# Nanobody substitutions against a Hymenobacter 4-fold beta flower domain-containing protein

Target sequence: MKTKVYRWNGQYFGFIYNDRLFDKNSKYLGWIDGGEVWQKNGHYLGEIVDECYILRRVNMAARAVRAVRATPAVPAVPAAPAARAARAARASTVDALDQY

Starting nanobody, numbered sequentially along the chain: EVQLVESGGGLVQPGGSLRLSCTTSTSISRFVLMGWYRQAPGKQRELVASINRYGGTYYADSMKGRFTISRDNARNTVFLEMNNLTTEDTAVYYCNAVSWDGYASITMYWGQGTQVTVSS

The predicted pose of the binder on its target:
């Protein structure tokens, strides 16, 4: 049920559980809706890519802030997986997780 | 206030080389992405190359092997080395920098541009 999430450079970052995003220490960061990731304060973060990465396009119009969703219960901290290989850079995108 | 100042443009013959520089008024380490775009007359502005704060680079397909982007954090400068230039590279070249504003919002900064003209 916990989907592992990685930085674009392959470093393990955290996980998705019940459509909520957590860092590796189970700190709640935001929610997923239709492949989009929104920060817990309602600001758009980025889009899920290949199930386990989150990228932000830099050449898009600003997204309206959404209503804050309820804070989930803190899940158990999962075992950290092995790192992955770095991904090749893409046009006009950045790793949305760089701010964390 | 963030300012980006380009330099190094000019007139060059086909097959020639130029090195563009973009100097920022603040530390370039604060930018999540920096890059070069270009716009030829009658065409849309297009991405040429970009470099992230970790040194990862991207090049548009037509620039691969001819152009090299690099950064010098000590000088707050990003460079574009352009080799084997053709008349199709004639354009105004713009420096671009991208930062987070603390809410996962993007702020983009642009220079005023530097003209590159490739002509016999």
């Amino acid at each position: 049920m916990k989907t592992k999430v990685y930085r674009w450079n392959g470093q393990y970052f955290g996980f998705i559980y019940n459509d909520r995003l957590f860092d590796k220490n189970s700190k709640y960061l935001g929610w997923i809706d239709g492949g989009e990731v929104w920060q817990k304060n309602g600001h758009y973060l980025g889009e899920i890519v290949d199930e386990c990465y989150i990228l932000r396009r830099v050449n898009m119009a600003a997204r309206a802030v959404r209503a804050v969703r309820a804070t989930p219960a803190v899940p158990a901290v999962p075992a950290a997986p092995a790192a992955r290989a770095a991904r090749a850079a893409r046009a006009s995108t950045v790793d949305a997780l760089d701010q964390y | 206030e963030v300012q980006l100042v380009e330099s190094g443009g000019g007139l060059v013959q086909p097959g020639g080389s130029l090195r563009l520089s973009c100097t920022t008024s603040t530390s370039i380490s604060r930018f999540v992405l920096m890059g070069w775009y270009r716009q030829a007359p009658g065409k849309q502005r297009e991405l040429v190359a970009s470099i992230n704060r970790y040194g990862g680079t991207y090049y548009a397909d037509s620039m691969k092997g001819r152009f090299t982007i690099s950064r010098d954090n000590a000088r707050n400068t990003v460079f574009l080395e352009m080799n084997n230039l053709t008349t199709e590279d004639t354009a105004v070249y713009y420096c671009n920098a991208v930062s987070w504003d603390g809410y996962a919002s993007i702020t983009m900064y642009w220079g005023q541009g530097t003209q590159v003209t490739v002509s016999s």

All structures and binding effects described here are computed, not measured.

## Val32→Pro

Val32, in the nanobody's CDR1, rests against target Val94. In our computational screen, Val32→Pro is predicted to leave binding about unchanged, so the starting nanobody remains the parent sequence. Proline keeps the Val94 contact, suggesting that another compact nonpolar residue can serve here.

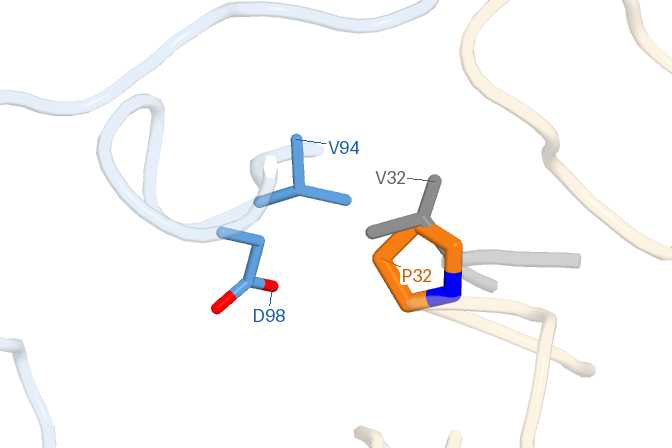
Val32→Pro with target Val94 and Asp98, showing the old side chain in gray, the new one in orange and target residues in blue. In every panel, a dashed line is a polar contact in that particular model; the description keeps to bonds found in a majority of the models.

## Tyr58→Phe

Tyr58 in CDR2 lies along the target loop of Ala89, Arg90 and Ala91. The Tyr58→Phe mutant is much like the parent sequence in predicted binding and is not kept. Phenylalanine retains Arg90 and Ala91 while losing Ala89, so the tyrosine hydroxyl appears dispensable.

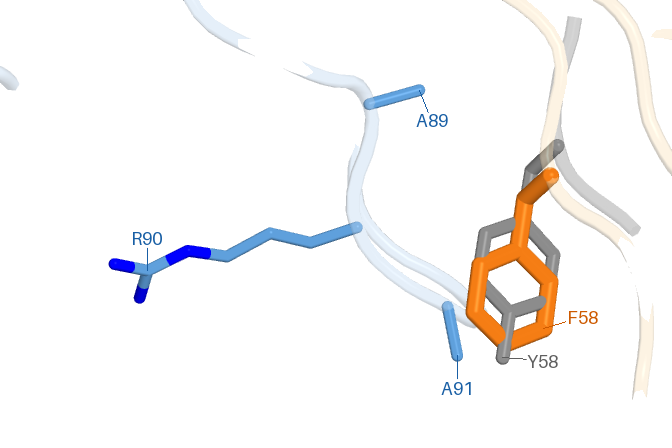
Tyr58→Phe beside target Ala89, Arg90 and Ala91.

## Tyr54→Leu/Ile106→Glu

Tyr54 in CDR2 contacts target Asp98, and Ile106 in CDR3 sits against target Arg56 and Val58. The computed outcome of Tyr54→Leu/Ile106→Glu is a loss of binding, and the pair is dropped. Glu106 keeps both neighbors and forms a salt bridge with Arg56, but Leu54 scarcely reaches Asp98. Losing the aromatic ring or partly burying a charge beside Val58 may outweigh the new bridge.

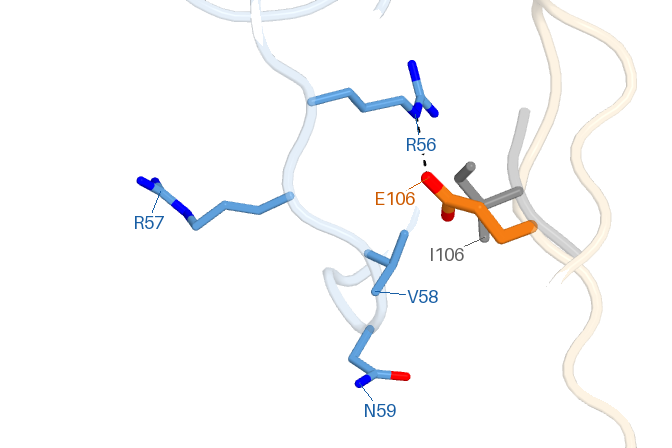
Ile106→Glu with target Arg56, Arg57, Val58 and Asn59.

## Trp100→Ala

Trp100 in CDR3 spans target Arg56, Val94, Ala96 and Gln99. Modelled binding by the Trp100→Ala mutant trails that of the parent sequence, which stays in place. Alanine makes no lasting contact with the target, probably because a methyl group is too small to occupy this space.

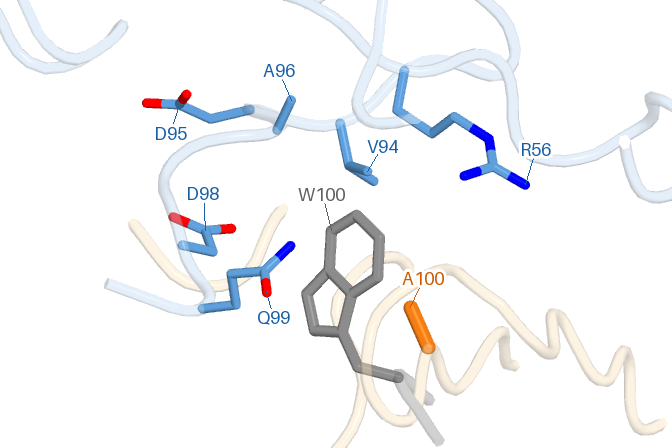
Trp100→Ala with target residues including Arg56, Val94, Ala96 and Gln99.

## Tyr58→Thr/Ile106→Val

Binder Tyr58 covers target Ala89 through Ala91, while binder Ile106 meets target Arg56 and Val58. Tyr58→Thr/Ile106→Val is predicted to weaken binding greatly and is discarded. The mutant cannot be placed reliably on the target, so its contacts are unknown. Shrinking two interface side chains may remove too much packing, though neither substitution can be singled out.

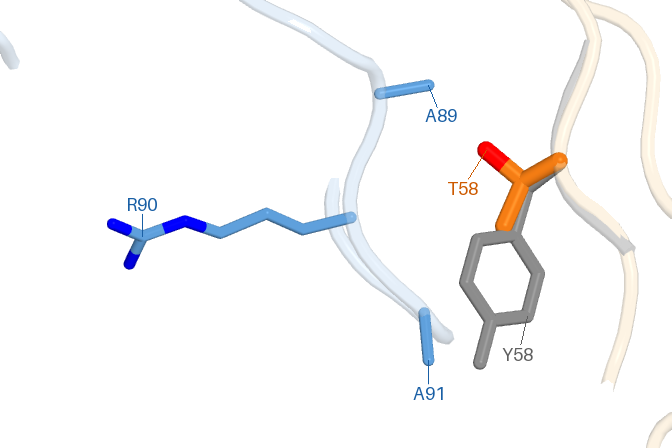
Tyr58→Thr, with the mutant laid onto the parent's pose, beside target Ala89, Arg90 and Ala91.

## Leu33→Arg

Leu33 in CDR1 makes a hydrophobic contact with target Val94. The Leu33→Arg mutant is expected to be a much weaker binder than the parent sequence and is set aside. No dependable bound arrangement emerges. A long, charged side chain is likely a poor match for this nonpolar spot.

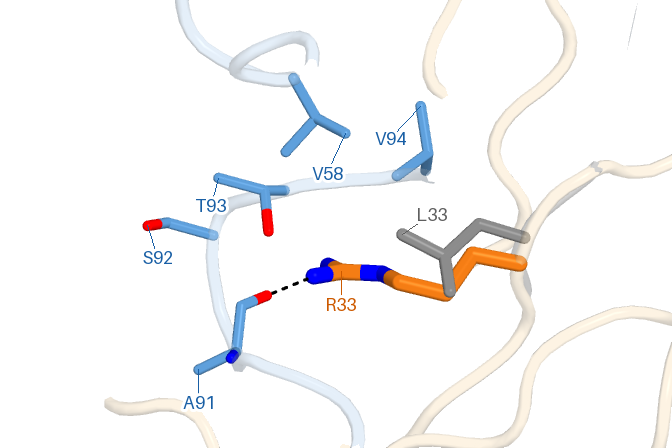
Leu33→Arg with target Val58 and Ala91 through Val94.

## Val32→Arg/Tyr103→Ala

Binder Val32 touches target Val94, and Tyr103 in CDR3 only grazes target Gln39, Asn41, His43 and Tyr44. The predicted outcome of Val32→Arg/Tyr103→Ala is reduced binding, so neither is kept. Arg32 retains Val94 and, along with binder Arg53, forms a salt bridge to target Asp98. Ala103 settles against His43, while binder Trp100 loses target Gln99. The added charge pairing may not repay a disturbance of CDR3.

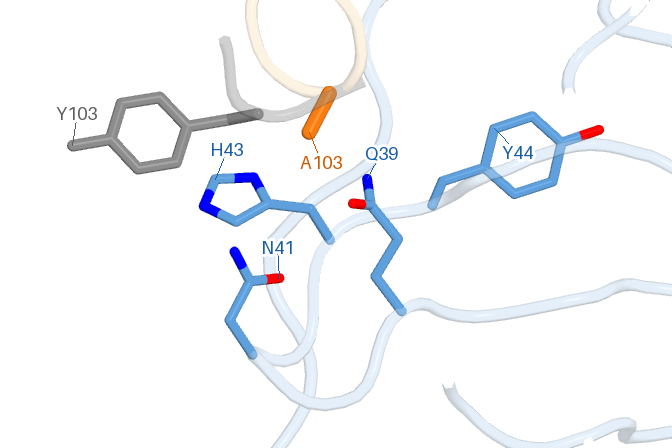
Tyr103→Ala with target Gln39, Asn41, His43 and Tyr44.

## Trp100→Ile

Isoleucine replaces binder Trp100, whose ring contacts target Arg56, Val94, Ala96 and Gln99. Computed binding by the Trp100→Ile mutant surpasses that of the parent sequence, and it becomes the new parent.

Ile100 itself only brushes Arg56, Ala96 and Gln99. However, the backbone of binder Gly102 gains a hydrogen bond to Gln99, binder Tyr103 reaches target Asn41, and binder Tyr54 shifts from target Asp98 to Asn9. Since alanine fares worse than tryptophan, smaller is not simply better. A medium, branched side chain may support the loop while letting its neighbors approach the target.

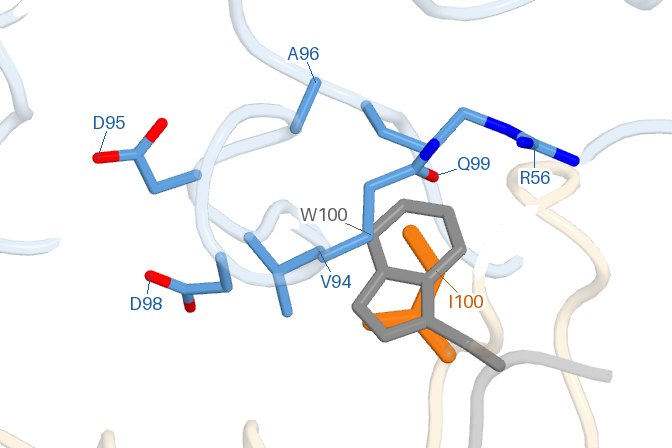
Trp100→Ile with target residues including Arg56, Val94, Ala96 and Gln99.

## Arg53→His/Ala104→Pro

Arg53 in CDR2 has only marginal contact with target Asp98. Ala104 in CDR3 rests on target Leu45 and makes backbone hydrogen bonds to target Arg56 and Gln99. Arg53→His/Ala104→Pro is predicted to leave binding about the same and is not adopted. His53 lies against Asp98 and hydrogen-bonds to it, whereas Pro104 disengages, and binder Gly102 and Tyr103 lose backbone bonds to the target. A gain in CDR2 may offset a loss in CDR3.

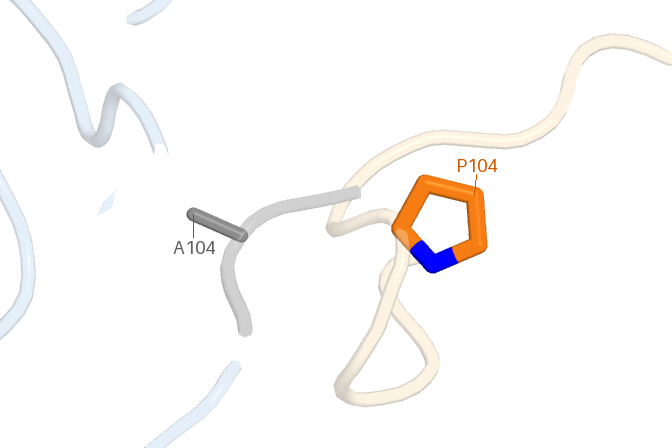
Ala104→Pro, with the parent laid onto the mutant's pose and no target residue near enough to draw.

## Val32→Ala

In the current parent sequence, Val32 contacts target Val94 and Asp98. The Val32→Ala mutant is essentially no different in modelled binding, and the parent stands. Alanine keeps only Val94, while binder Gly102 loses its bond to target Gln99 and binder Met108 slips off target Val58. Valine's extra bulk seems to add little.

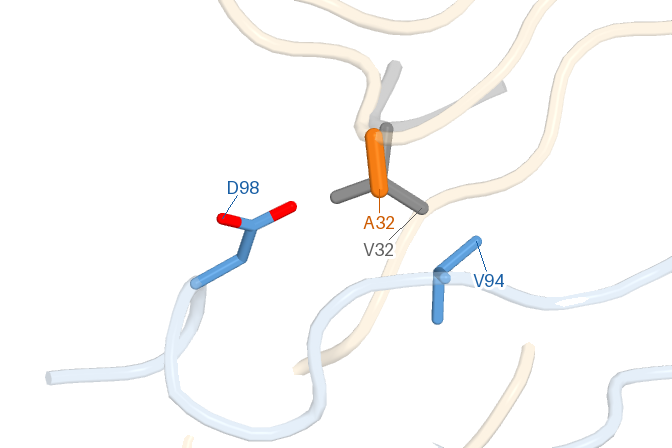
Val32→Ala beside target Val94 and Asp98.

## Val32→Ala/Ala104→Gly

This pair trims binder Val32, next to target Val94 and Asp98, and binder Ala104, which engages target Leu45, Arg56 and Gln99. The computed outcome is no appreciable change in binding, so the parent sequence is retained. Ala32 still meets Val94, and Gly104 keeps only the backbone bond to Arg56. The methyl contact with Leu45 therefore looks optional.

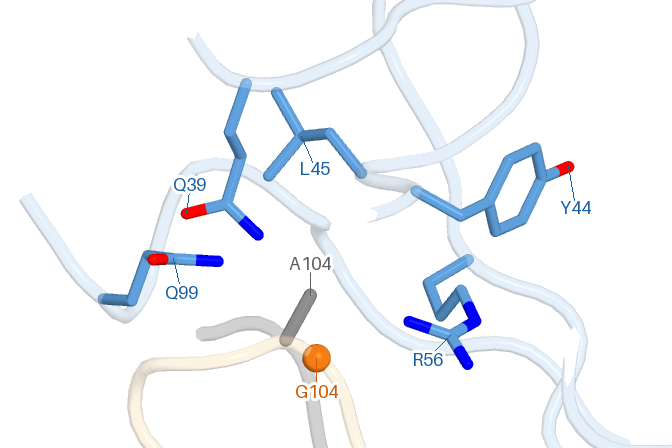
Ala104→Gly with target Gln39, Tyr44, Leu45, Arg56 and Gln99.

## Val32→Ala/Ser105→Arg

Binder Val32 touches target Val94 and Asp98, while Ser105 in CDR3 has no consistent partner on the target. Predicted binding by the Val32→Ala/Ser105→Arg mutant exceeds that of the parent sequence, and both substitutions carry forward.

Ala32 keeps Val94, and Arg105 also lacks a stable contact. Binder Arg53 gains a salt bridge to Asp98, and the CDR3 backbone gives up its bonds to target Gln99 while bonding to target Gln39 through Gly102 instead of Tyr103. Because Val32→Ala alone is neutral, the gain points to Arg105, possibly in concert with Ala32. It may act indirectly, through loop shape or overall charge.

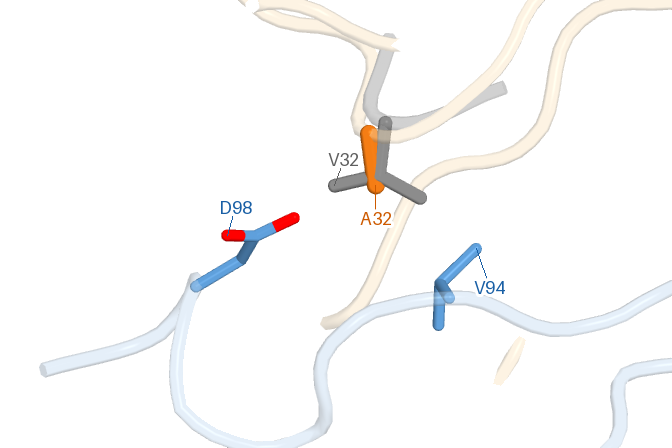
Val32→Ala with target Val94 and Asp98.

## Tyr54→Lys/Tyr103→Ala

Binder Tyr54 now leans on target Asn9, and binder Tyr103 on target His43. In our screen, Tyr54→Lys/Tyr103→Ala is predicted to weaken binding sharply and is rejected. Lys54 hardly reaches Asn9, and binder Arg53 loses its salt bridge to target Asp98. Ala103 keeps His43 and takes over the backbone bond to target Gln39 from Gly102. Either ring may help position its loop, and lysine beside Arg53 could add charge repulsion.

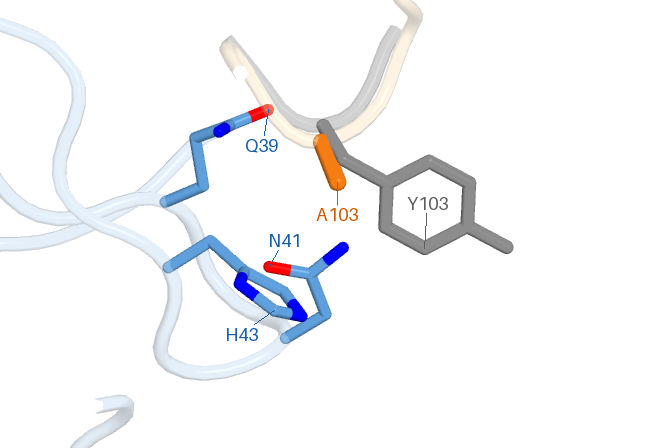
Tyr103→Ala with target Gln39, Asn41 and His43.

## Arg53→Lys/Ile106→Leu

Binder Arg53 forms a salt bridge with target Asp98, and binder Ile106 fits against target Arg56 and Val58. The Arg53→Lys/Ile106→Leu mutant is computed to be a weaker binder than the parent sequence and is not kept. Both new residues touch the same partners, but the salt bridge is gone. Arginine's reach or isoleucine's branching may matter, even though charge and hydrophobicity are conserved.

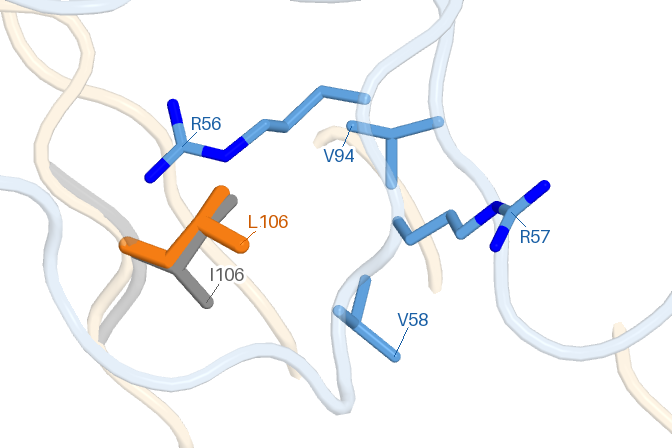
Ile106→Leu with target Arg56, Arg57, Val58 and Val94.

## Tyr58→Trp/Met108→His

Binder Tyr58 contacts target Arg90 and Ala91, while Met108 in CDR3 just skims target Val58. The predicted outcome of Tyr58→Trp/Met108→His is improved binding, making this mutant the parent sequence. Trp58 extends the loop contact to target Ala89, and His108 presses against target Val58 and hydrogen-bonds to its backbone. The broader ring and the new polar anchor are both plausible contributors, but their effects cannot be separated.

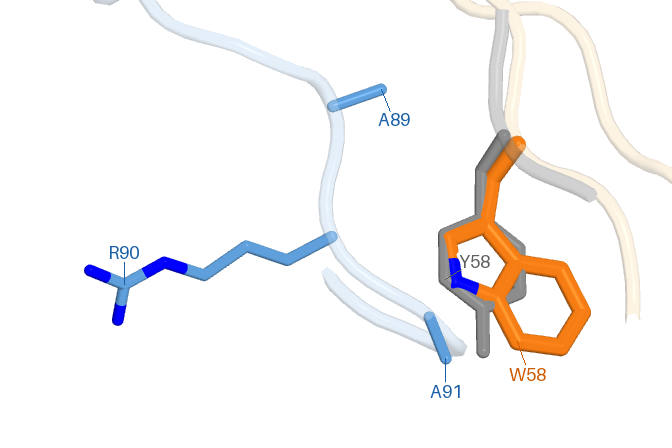
Tyr58→Trp beside target Ala89, Arg90 and Ala91.

## Arg53→Asn/Ala104→Asn

Binder Arg53 lies against target Asp98, and binder Ala104 touches target Leu45 while its backbone bonds to target Arg56. Modelled binding by the Arg53→Asn/Ala104→Asn mutant falls short of that of the parent sequence, which is retained. Asn104 adds hydrogen bonds to target Gln99 and the backbone of target Tyr44 and Leu45. However, Asn53 leaves Asp98, and binder Ala32 and Gly102 lose target Val94 and Gln39, respectively. The new bonds may come at the expense of fit elsewhere.

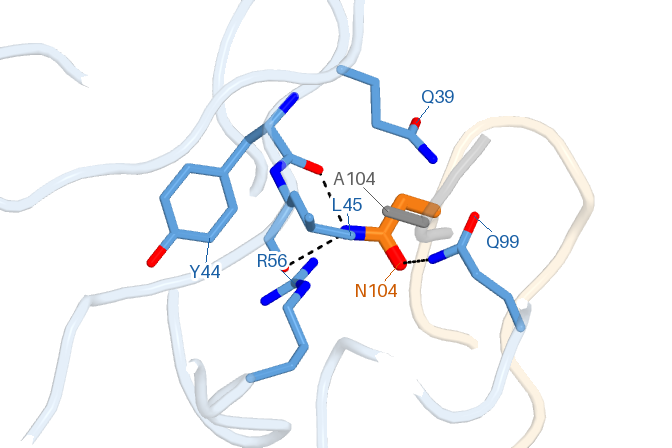
Ala104→Asn with target Gln39, Tyr44, Leu45, Arg56 and Gln99.

## Asn52→Trp/Tyr103→Gly

Asn52 in CDR2 lightly touches target Ala89, and binder Tyr103 rests on target His43. Asn52→Trp/Tyr103→Gly is predicted to weaken binding severely and is dropped. Trp52 reaches target Trp8, Ala89, Val94 and Asp95, but Gly103 makes only faint contacts, and binder Arg53, Tyr54 and Ala104 lose their packing. The bulky ring may displace its neighbors, or glycine may leave CDR3 too flexible.

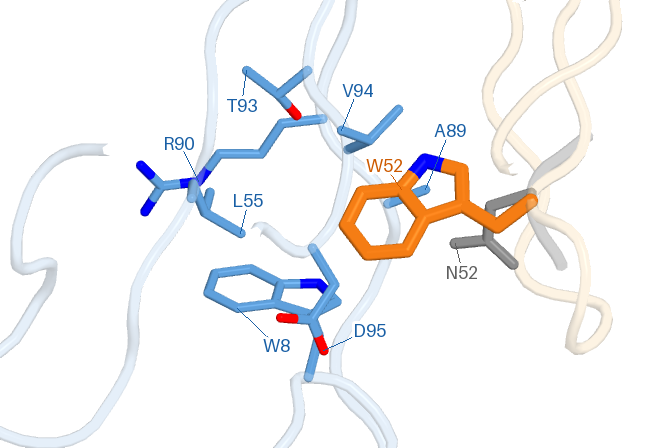
Asn52→Trp with target residues including Trp8, Ala89, Val94 and Asp95.

## Val32→Ala/Tyr58→Trp/Trp100→Ile/Ser105→Arg/Met108→His

The highest-ranked design combines these substitutions. It is predicted to bind far better than the starting nanobody, and its interface is modelled with confidence.

Final sequence: EVQLVESGGGLVQPGGSLRLSCTTSTSISRFALMGWYRQAPGKQRELVASINRYGGTWYADSMKGRFTISRDNARNTVFLEMNNLTTEDTAVYYCNAVSIDGYARITHYWGQGTQVTVSS

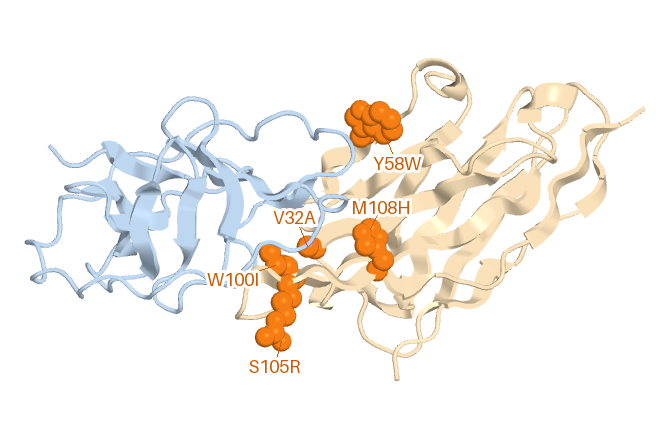
The whole final complex, with the target pale blue, the binder pale orange and side chains that differ from the start as orange spheres.

## What the predictions favor for this target

The predictions favor nonpolar contacts with the target's Val94 and Val58. Binder Leu33 and a compact residue at position 32 cover the first, while binder Val98, Ile106 and His108 cover the second, with histidine adding a hydrogen bond. The target's Ala89 to Ala91 loop suits an aromatic residue at binder position 58, tryptophan in the best design.

Around these patches, the models favor binder Arg53 and Tyr54 facing target Asp98 and Asn9, and binder Tyr103 against target His43, although that evidence comes from paired substitutions. CDR3 does best with isoleucine at 100 and arginine at 105, despite their minimal direct contact. Small residues at 102 and 104 offer backbone hydrogen bonds to target Gln39 and Arg56.

The clearest binder choices to avoid are arginine at 33 and alanine at 100. Every pair that removes an aromatic ring at 54, 58 or 103, or replaces Ile106, also lowers predicted binding. An added salt bridge, hydrogen bond or large ring is no assurance of a predicted gain, particularly when existing contacts are lost alongside it.